# A minibinder against an actinomycete helix-turn-helix domain protein

The binder covers a mostly helical surface on a helix-turn-helix domain protein from Actinomycetes. Leucine, valine and threonine side chains run along this patch and across a short loop, with arginines toward one end. A segment from much earlier in the chain forms one edge.

Target sequence: MPRPRADETAPAAEGRRETPPLHSALHPWVESVSLDDVGGPTGPRRRRTQPPDPATALVWRTTAEGRSDLLVLGPRTRAAYRAGKELPLCVRLRLRPGHAESLLDVPVDEIADRTVPLRDLWGRQAALLAEELADLGADPPGVLRRLETTLLGRVTDRTGPALDRVRLLRAATARLAGGLRRTPERLGDVARDAGLSERRLRTVFTSAVGLSPRRFARVTRVRTVLAATSAGVDSWSRLAVDAGYYDQSHLTAEFREVMQVTPGRFAAGRLPEAAPCRS

Starting binder sequence: SKRFTFKISKNPNLDELAELHKELQRAYKAGQLSIEEAQKLLAMLKEIQEARKSKKSKSEEDKEVDEMIEILIEIVEALIALLEEREERKKKKS

Structure prediction before any mutation:
């Protein structure tokens, strides 16, 4: 079977092998885990689509030169199209939107659309963890278990005020997301129920999620459309209504802004020119 | 040295839950929380959660209490996972 071309965001987990189960205690905090293990360098590089993503991710990866990186990927507001070699191992834990701030101790808007080393956030603690992970070598289950233990420790080490913030953000992210047959609730209604002004909720949400409520809803809507393109689209007009757009034109305009290509061209595999990997 | 003990009513308020959280953290950090104690607390929290589902009408404070109970259940589950991992390491070092 030829691999899906640039639709690497498909639910079948492009570039993924069997993914170990996430520890059940992390299900409330972690959206998903994935392993990208393509067996090292091969022939010509494949095009990759990096979709927009409301989630912050913790990533361990090895490079072709044998180095390794322990990284935090902030939420991404736009797709990126890359031409590049896949790394031998990449373990990615996508943190549920709204939980990354407390788990990582970072205002997520400071890392939106960025990738930063975890050591920039945790200092020496992250450097020691990275050394421990490097010593595990090519042991994806061992790497995952160590990262899970680390995140479990962060969960248990939350202060009382941090838990109050978790309560607020769970409600807000659930109510403000777009999606199939789901219209985002009004910010004012969410703020009122939380006992906050709209301005205050917007500030708290943006810091914790890394995206404004409007951008968050946009990203989640576009991701719904992306998932539908992988399953096959019978009617763009029906999909637009089902995904919470006014009409097909609204879907097309928003999708083009975020994905830099029309939905039809994306579904046909006619993707924008890939940018080279510089680093 | 002080062991983990807890007292929580069948219809707790937010202050009681906050005190429970503080004591849980203290005991865990001090090495004074056993897997058995954590499992007992987890069972009690789930029982309280289930009993509260039958309330006919919930105030805003009732909703906040329910949300905090859910989060505390998750915290205790995470602590149990950490304690189990610690015990597995000890067995491998023997």
């Amino acid at each position: 079977m030829p691999r899906p071309r640039a639709d690497e965001t498909a639910p079948a987990a492009e570039g993924r092998r069997e993914t170990p189960p996430l520890h059940s205690a992390l299900h409330p905090w972690v959206e998903s885990v994935s392993l990208d293990d393509v067996g090292g360098p091969t022939g010509p590089r494949r095009r990759r689509t990096q979709p927009p993503d409301p989630a912050t991710a913790l990533v361990w990866r090895t490079t072709a030169e044998g180095r390794s990186d322990l990284l935090v990927l902030g939420p991404r507001t736009r797709a990126a199209y890359r031409a590049g070699k896949e790394l031998p191992l990449c373990v990615r834990l996508r943190l549920r939107p709204g939980h990354a701030e407390s788990l990582l101790d970072v205002p997520v808007d400071e890392i939106a659309d960025r990738t930063v080393p975890l050591r920039d956030l945790w200092g020496r603690q992250a450097a020691l963890l990275a050394e421990e992970l490097a010593d595990l070598g090519a042991d994806p289950p061992g790497v995952l278990r160590r990262l899970e233990t680390t995140l479990l420790g962060r969960v248990t080490d939350r202060t009382g005020p941090a838990l109050d913030r978790v309560r607020l953000l769970r409600a807000a992210t659930a109510r403000l997301a777009g999606g199939l047959r789901r219209t985002p609730e009004r910010l004012g209604d969410v703020a009122r129920d939380a006992g906050l002004s709209e301005r205050r909720l917007r500030t708290v949400f943006t810091s914790a999620v890394g995206l404004s409520p409007r951008r968050f809803a946009r990203v989640t809507r576009v991701r719904t459309v992306l998932a539908a393109t992988s399953a096959g689209v019978d009617s763009w007009s029906r999909l637009a209504v089902d995904a919470g757009y006014y009409d097909q034109s609204h879907l097309t305009a928003e999708f083009r802004e975020v994905m830099q290509v029309t939905p039809g061209r994306f579904a046909a595999g006619r993707l924008p020119e890939a940018a080279p990997c510089r680093s | 040295s002080k062991r983990f003990t807890f007292k929580i009513s069948k219809n707790p308020n937010l202050d009681e839950l906050a005190e429970l959280h503080k004591e849980l953290q203290r005991a865990y950090k001090a090495g004074q929380l056993s897997i058995e104690e954590a499992q007992k607390l987890l069972a009690m929290l789930k029982e309280i959660q289930e009993a509260r589902k039958s309330k006919k009408s919930k105030s805003e404070e009732d909703k906040e209490v329910d949300e905090m109970i859910e989060i505390l259940i998750e915290i205790v589950e995470a602590l149990i996972a950490l304690l189990e991992e610690r015990e597995e390491r000890k067995k491998k070092k023997s």

The 94-residue binder lays helix 3 along the target's Leu152, Val155, Thr156 and Leu163, with glutamates facing target Arg167 and Arg170. Helix 1 meets the target from Thr156 to Leu163. All structures and binding effects here are computed predictions, and none is an experimental measurement. Each variant is made from, and compared with, the current lead, the best design up to that point.

## Helix 3 and the nearby helix 1 contact

Swapping in E74R and L79A is predicted to leave a weaker binder. Binder Glu74 forms a salt bridge with target Arg170, whereas arginine lies against target Ser24, Ala25 and Pro28. Alanine at 79 hardly reaches target Thr156, which the leucine covers. Either loss could be responsible, and the starting design remains the lead.

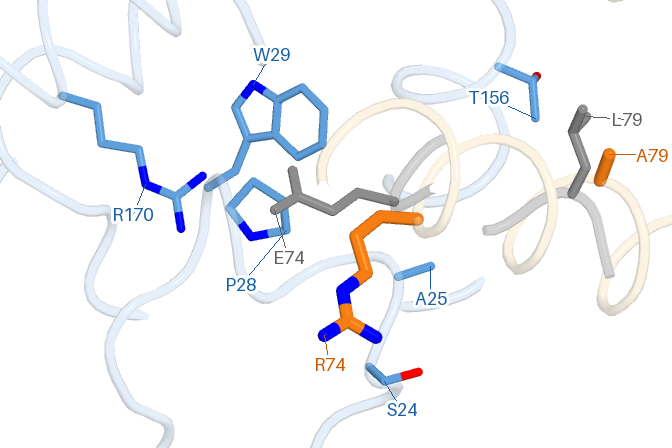
E74R and L79A near target Ser24, Pro28, Thr156 and Arg170, with old side chains gray, new ones orange and target residues blue. Dashes in these pictures mark polar contacts in a single prediction; the text goes by what most predictions agree on, which may be fewer bonds.

Should E64Q and L79R be made, predicted recognition of the target deteriorates sharply. In the lead, Glu64 rests against target Arg167 and Leu79 against target Thr156. The variant cannot be placed reliably, so its contacts are unknown. Putting a charge into the leucine's packing site is a plausible cost.

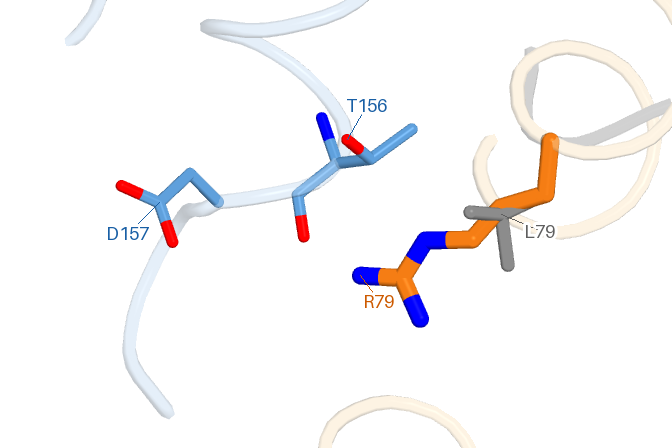
L79R superimposed on the lead's pose, beside target Thr156 and Asp157.

For modelled binding, E64H with L82F is very harmful. Binder Glu64 adjoins target Arg167, and binder Leu82 fits against target Leu152 and Thr156. No dependable complex emerges. A rigid ring may fit poorly in the leucine's place, though its effect cannot be separated from the histidine's.

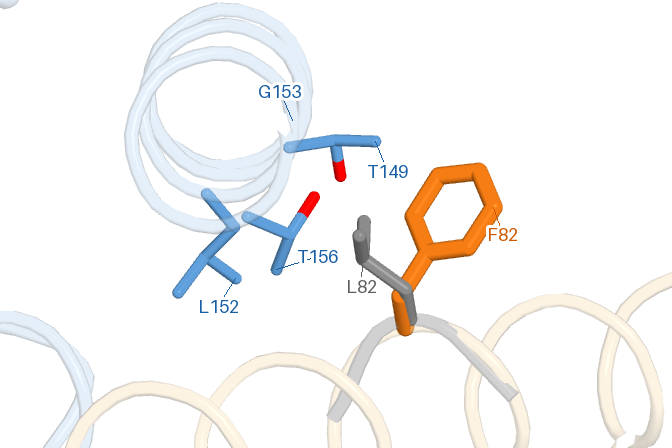
L82F overlaid on the lead's pose, with target Thr149, Leu152, Gly153 and Thr156.

Against the target, the M68H and L82H variant is predicted to perform far worse than the current lead. Met68 normally contacts target Leu163, and Leu82 target Leu152, so two nonpolar contacts receive polar rings at once. That mismatch is a reasonable explanation, but there is no trustworthy pose to check it against.

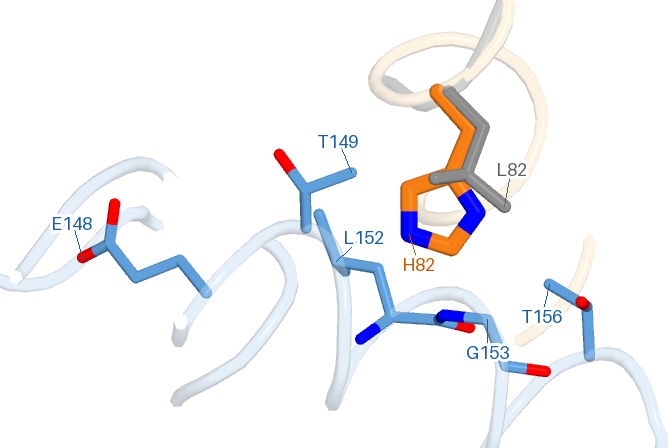
L82H placed on the lead's pose, near target Glu148, Leu152 and Thr156.

With K29D and E67H, the binder is expected to be much looser than the lead. Both original residues form salt bridges, Lys29 on helix 1 with target Asp157 and Glu67 with target Arg167. The new arrangement is unresolved, but aspartate would face a like charge and histidine offers the arginine no negative partner.

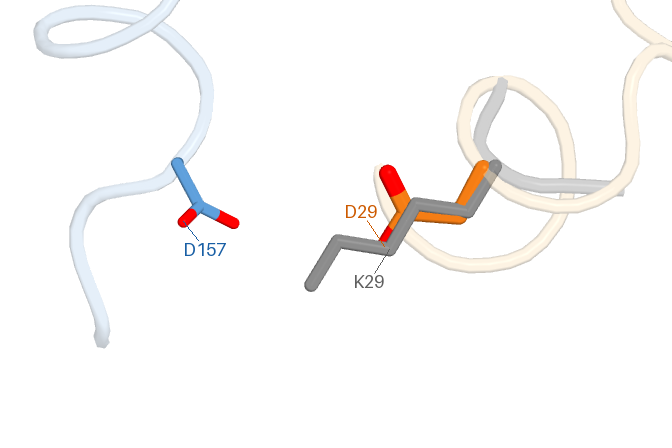
K29D superimposed on the lead's pose, opposite target Asp157.

Introducing E67K and L82M lowers predicted binding severely. Lysine reverses the charge facing target Arg167, while methionine replaces the branched leucine against target Leu152 and Thr156. Repulsion and altered packing may both contribute, although the variant has no reliable placement. The starting design is still the lead.

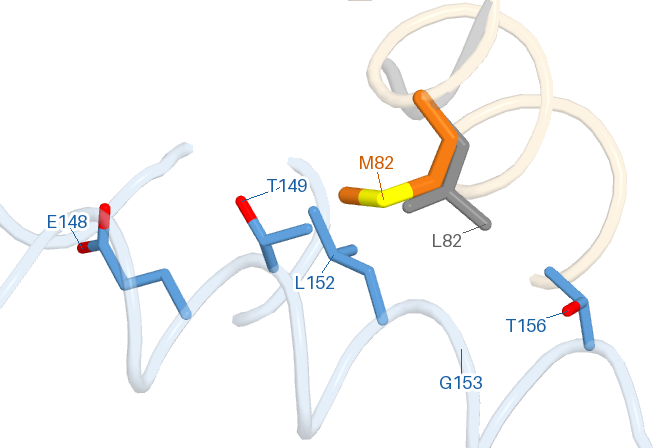
L82M overlaid on the lead's pose, with target Thr149, Leu152 and Thr156.

## The middle of helix 3

Swapping in E74M and A81Y gives an about equally good binder in the prediction. Met74 touches target Ala25 and Pro28 but gives up the bridge to Arg170. Tyr81 keeps the alanine's contact with target Leu152 and adds His23 and Thr149, while binder His21 loses its hold on target Arg158, Thr159 and Leu163. Gains and losses may cancel, and neither mutation is kept.

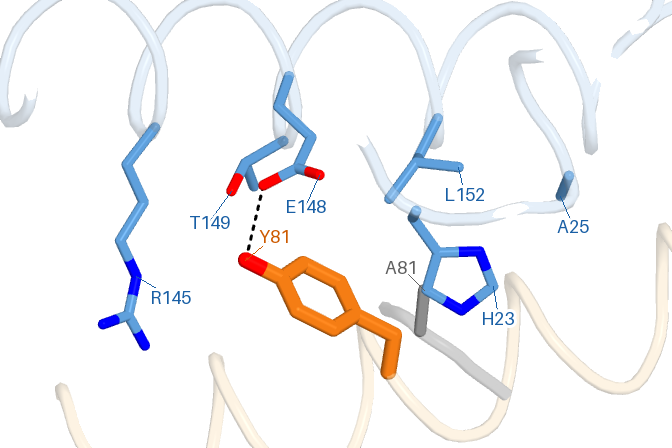
A81Y among target His23, Ala25, Thr149 and Leu152.

Should E70Q and L79M be made, recognition is predicted to improve. Binder Glu70 only grazes target Arg170, and glutamine makes no lasting contact. Met79 lies against target Thr156 as leucine does, while binder Lys29 loses its bridge to target Asp157 and binder Leu82 leaves Thr156. The contacts do not explain the gain. Both mutations enter the current lead.

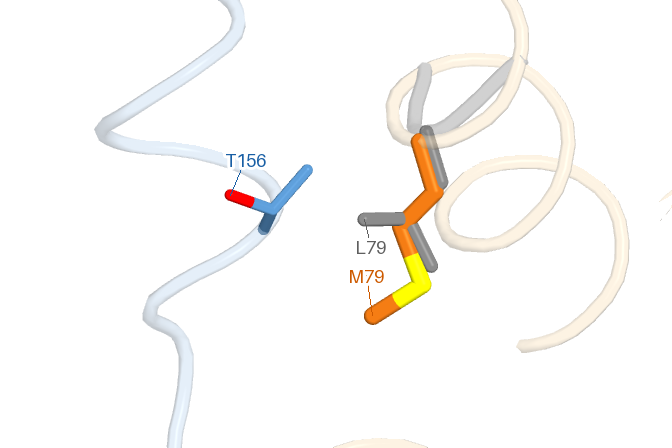
L79M beside target Thr156.

For computed binding, E74L with A78Q is strongly detrimental. In the lead, Glu74 touches target Pro28 and Trp29 and pairs with Arg170, and Ala78 sits against target Val155. The variant finds no convincing pose. Leucine cannot form the salt bridge, and glutamine may be too large and polar for the alanine's site.

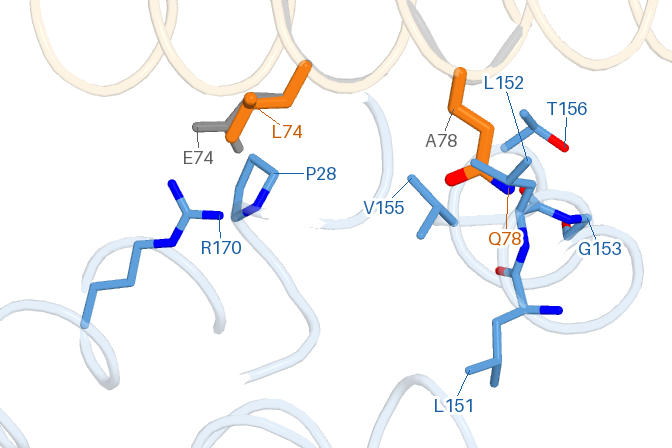
E74L and A78Q placed on the lead's pose, with target Pro28, Leu152, Val155 and Arg170.

Against the target, the I75V and E77M variant is predicted to outperform the current lead. Glu77 scarcely reaches target Ala25, whereas methionine settles against both Ser24 and Ala25. Val75 only brushes target Leu163, which the isoleucine contacts. Elsewhere, binder Lys29 regains target Asp157, and binder Glu67 loses its bridge to target Arg167 while leaning on Arg170. The methionine's added packing may outweigh the losses, but neither mutation is tested alone. Both are carried forward.

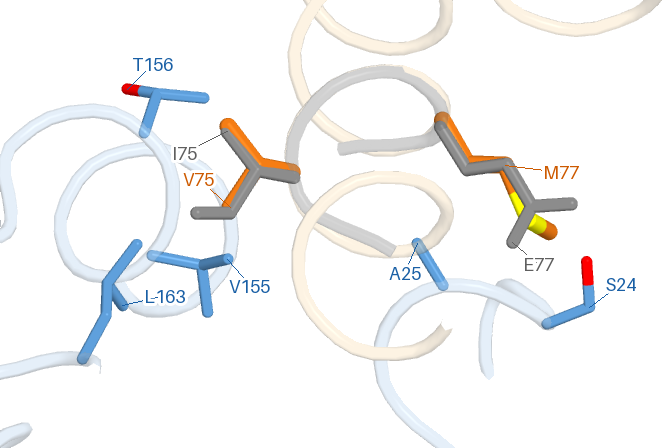
I75V and E77M with target Ser24, Ala25, Val155, Thr156 and Leu163.

## The flanks of the interface

With E60D and A81E, the modelled binder is much looser than the lead. Binder Glu60 lies near the like charge of target Asp193, and Ala81 touches target His23. The variant's contacts cannot be assigned. Since position 60 stays acidic, the new charge at 81 is a natural suspect, especially as a bulky tyrosine there is tolerated in an earlier variant.

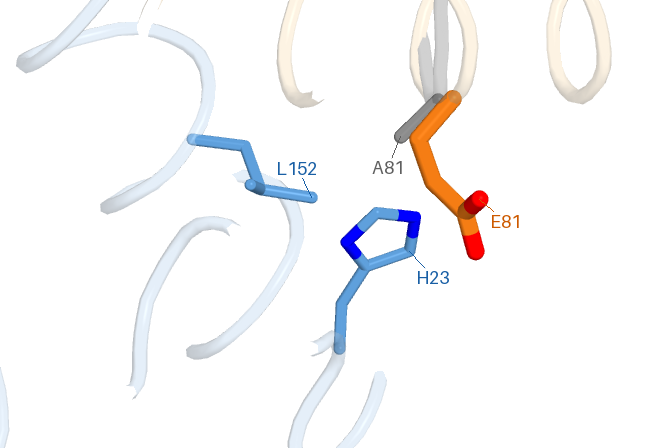
A81E superimposed on the lead's pose, near target His23 and Leu152.

Introducing M77S and E85I leaves predicted binding essentially intact. Serine keeps the contact with target Ala25 but loses Ser24, and isoleucine gives up the hydrogen bond from Glu85 to target Thr149. Neither interaction appears essential, which cautions against crediting the earlier gain to methionine's bulk alone. The lead is unchanged.

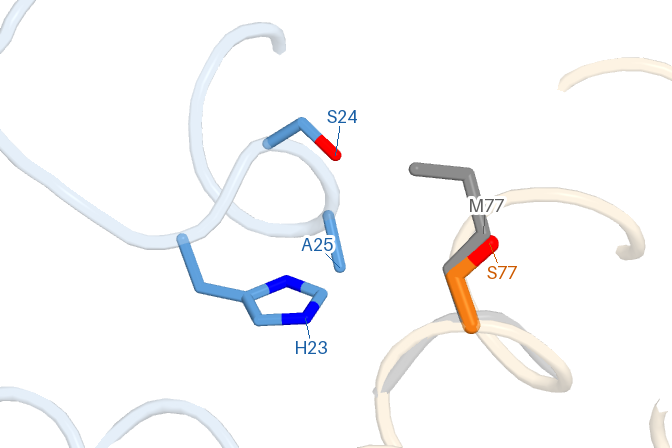
M77S beside target His23, Ser24 and Ala25.

## The central face of helix 3

Swapping in I71M and E74R is expected to leave a far weaker binder. Ile71 contacts target Leu163, Val166, Arg167 and Arg170; methionine drops Arg170 and reaches target Pro28 and Trp29. Arg74 hydrogen-bonds to target Ser24, abandoning the glutamate's bonds to Trp29 and Arg170. Binder Glu64 also separates from target Arg167. The new contacts apparently cannot repay this retreat from the target's arginines.

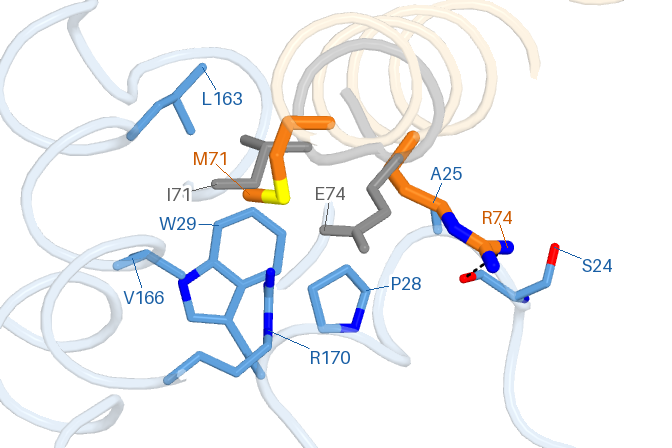
I71M and E74R with target Ser24, Pro28, Trp29, Leu163 and Arg170.

Should E74R be combined with A78I, computed recognition deteriorates greatly. No credible pose is found, but arginine again removes an acidic partner of target Arg170. Binder Ala78 lies against target Leu152 and Val155, where a branched isoleucine could push the helices apart. Neither mutation is retained.

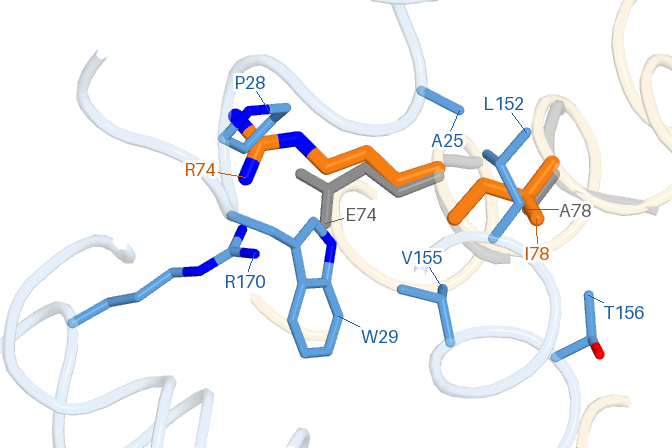
E74R and A78I overlaid on the lead's pose, with target Trp29, Leu152, Val155 and Arg170.

## The charged ends of the helix 3 contact

For predicted binding, E64K with A81V is of little consequence. Lys64 loses the glutamate's salt bridge to target Arg167 but still lies against it, and hydrogen-bonds to the backbone of target Asp193. Binder Glu67 switches from Arg170 to Arg167, perhaps compensating. Val81 adds target Leu152 to the existing His23 contact. The lead stays as it is.

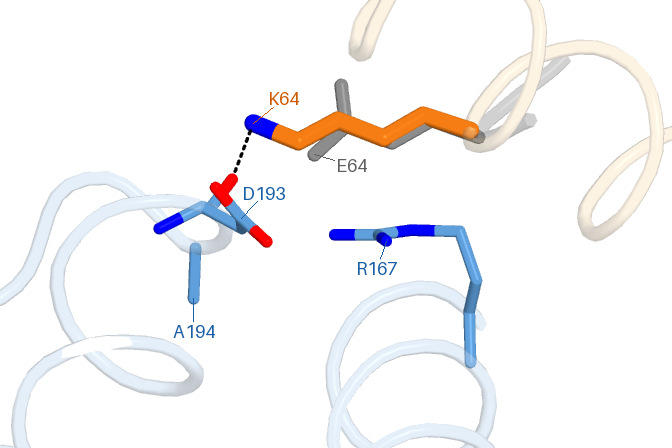
E64K near target Arg167, Asp193 and Ala194.

Against the target, the E67A and E85R variant is modelled on par with the current lead. Ala67 still touches target Arg167 but loses the bridge to Arg170. Arg85 keeps a hydrogen bond to target Thr149 and pairs with Glu148, though it approaches the like charge of target Arg145, which now pairs with binder Glu88. These exchanges may balance, and the variant is not adopted.

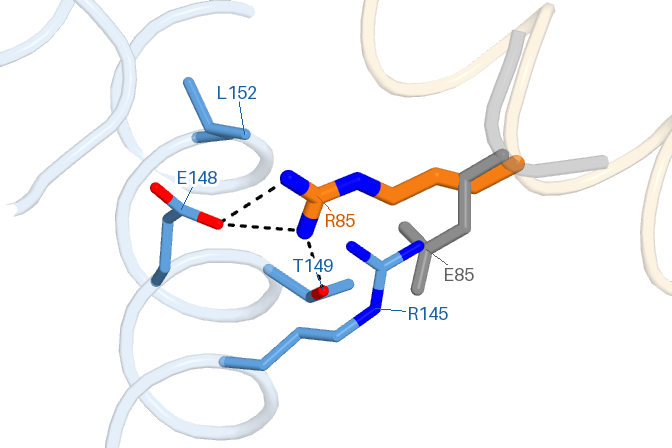
E85R among target Arg145, Glu148, Thr149 and Leu152.

With E60S and E67D, the binder is expected to hold about as tightly as the lead. Serine removes the like charge beside target Asp193, along with most of that contact. The shorter Asp67 reaches target Arg167 but no longer bridges to Arg170. Relieved repulsion may offset the lost bridge, or both may matter little. Neither mutation is kept.

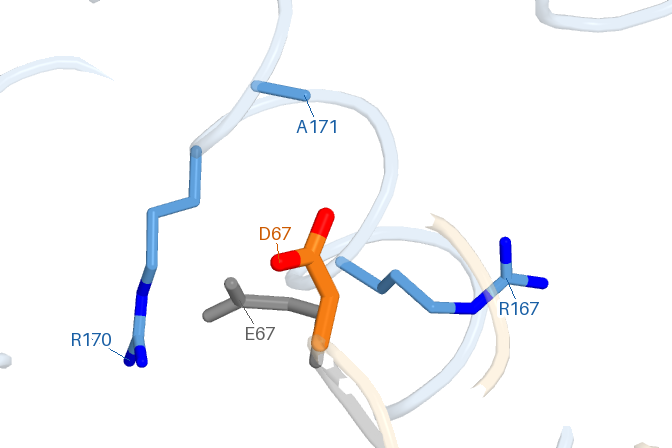
E67D beside target Arg167, Arg170 and Ala171.

## The whole interface

The best design carries E70Q, I75V, E77M and L79M, and is predicted to bind better than the start.

Final binder sequence: SKRFTFKISKNPNLDELAELHKELQRAYKAGQLSIEEAQKLLAMLKEIQEARKSKKSKSEEDKEVDEMIQILIEVVMAMIALLEEREERKKKKS

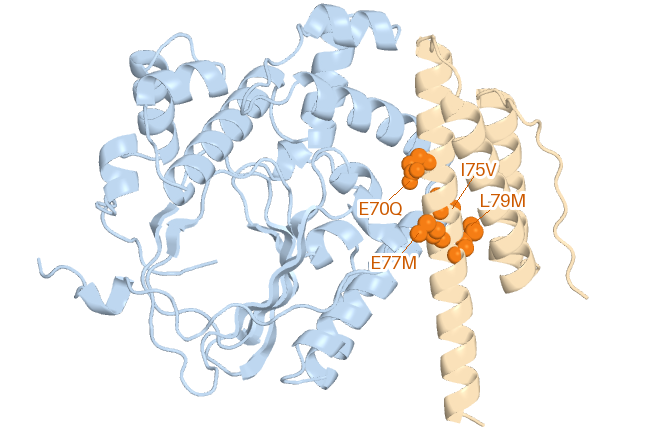
The final complex, with the target pale blue, the binder pale orange and side chains that differ from the start as orange spheres.

The predictions favor a nonpolar stripe on binder helix 3: Met68 and Ile71 over target Leu163, a small Ala78 against target Leu152 and Val155, Met79 on target Thr156, and Leu82 on target Leu152. Valine at 75 with methionine at 77 is also favored, although serine at 77 is tolerated.

Around this stripe, the favored design pairs Glu74 with target Arg170 and Trp29, and keeps an acid at 64 or 67 facing the target's arginines. On helix 1, Lys29 pairs with target Asp157, while His21 and Gln25, neither of them mutated, hydrogen-bond to the target's backbone around Arg158. Binder positions 60 and 85 appear permissive, and 81 accepts larger uncharged side chains.

Because every mutation comes paired with another, rules for single positions remain inferences. With that limit, the predictions argue against arginine at 74, lysine or histidine at 67, an acid at 29 or 81, histidine at 68, alanine or arginine at 79, enlarging Ala78 and replacing Leu82.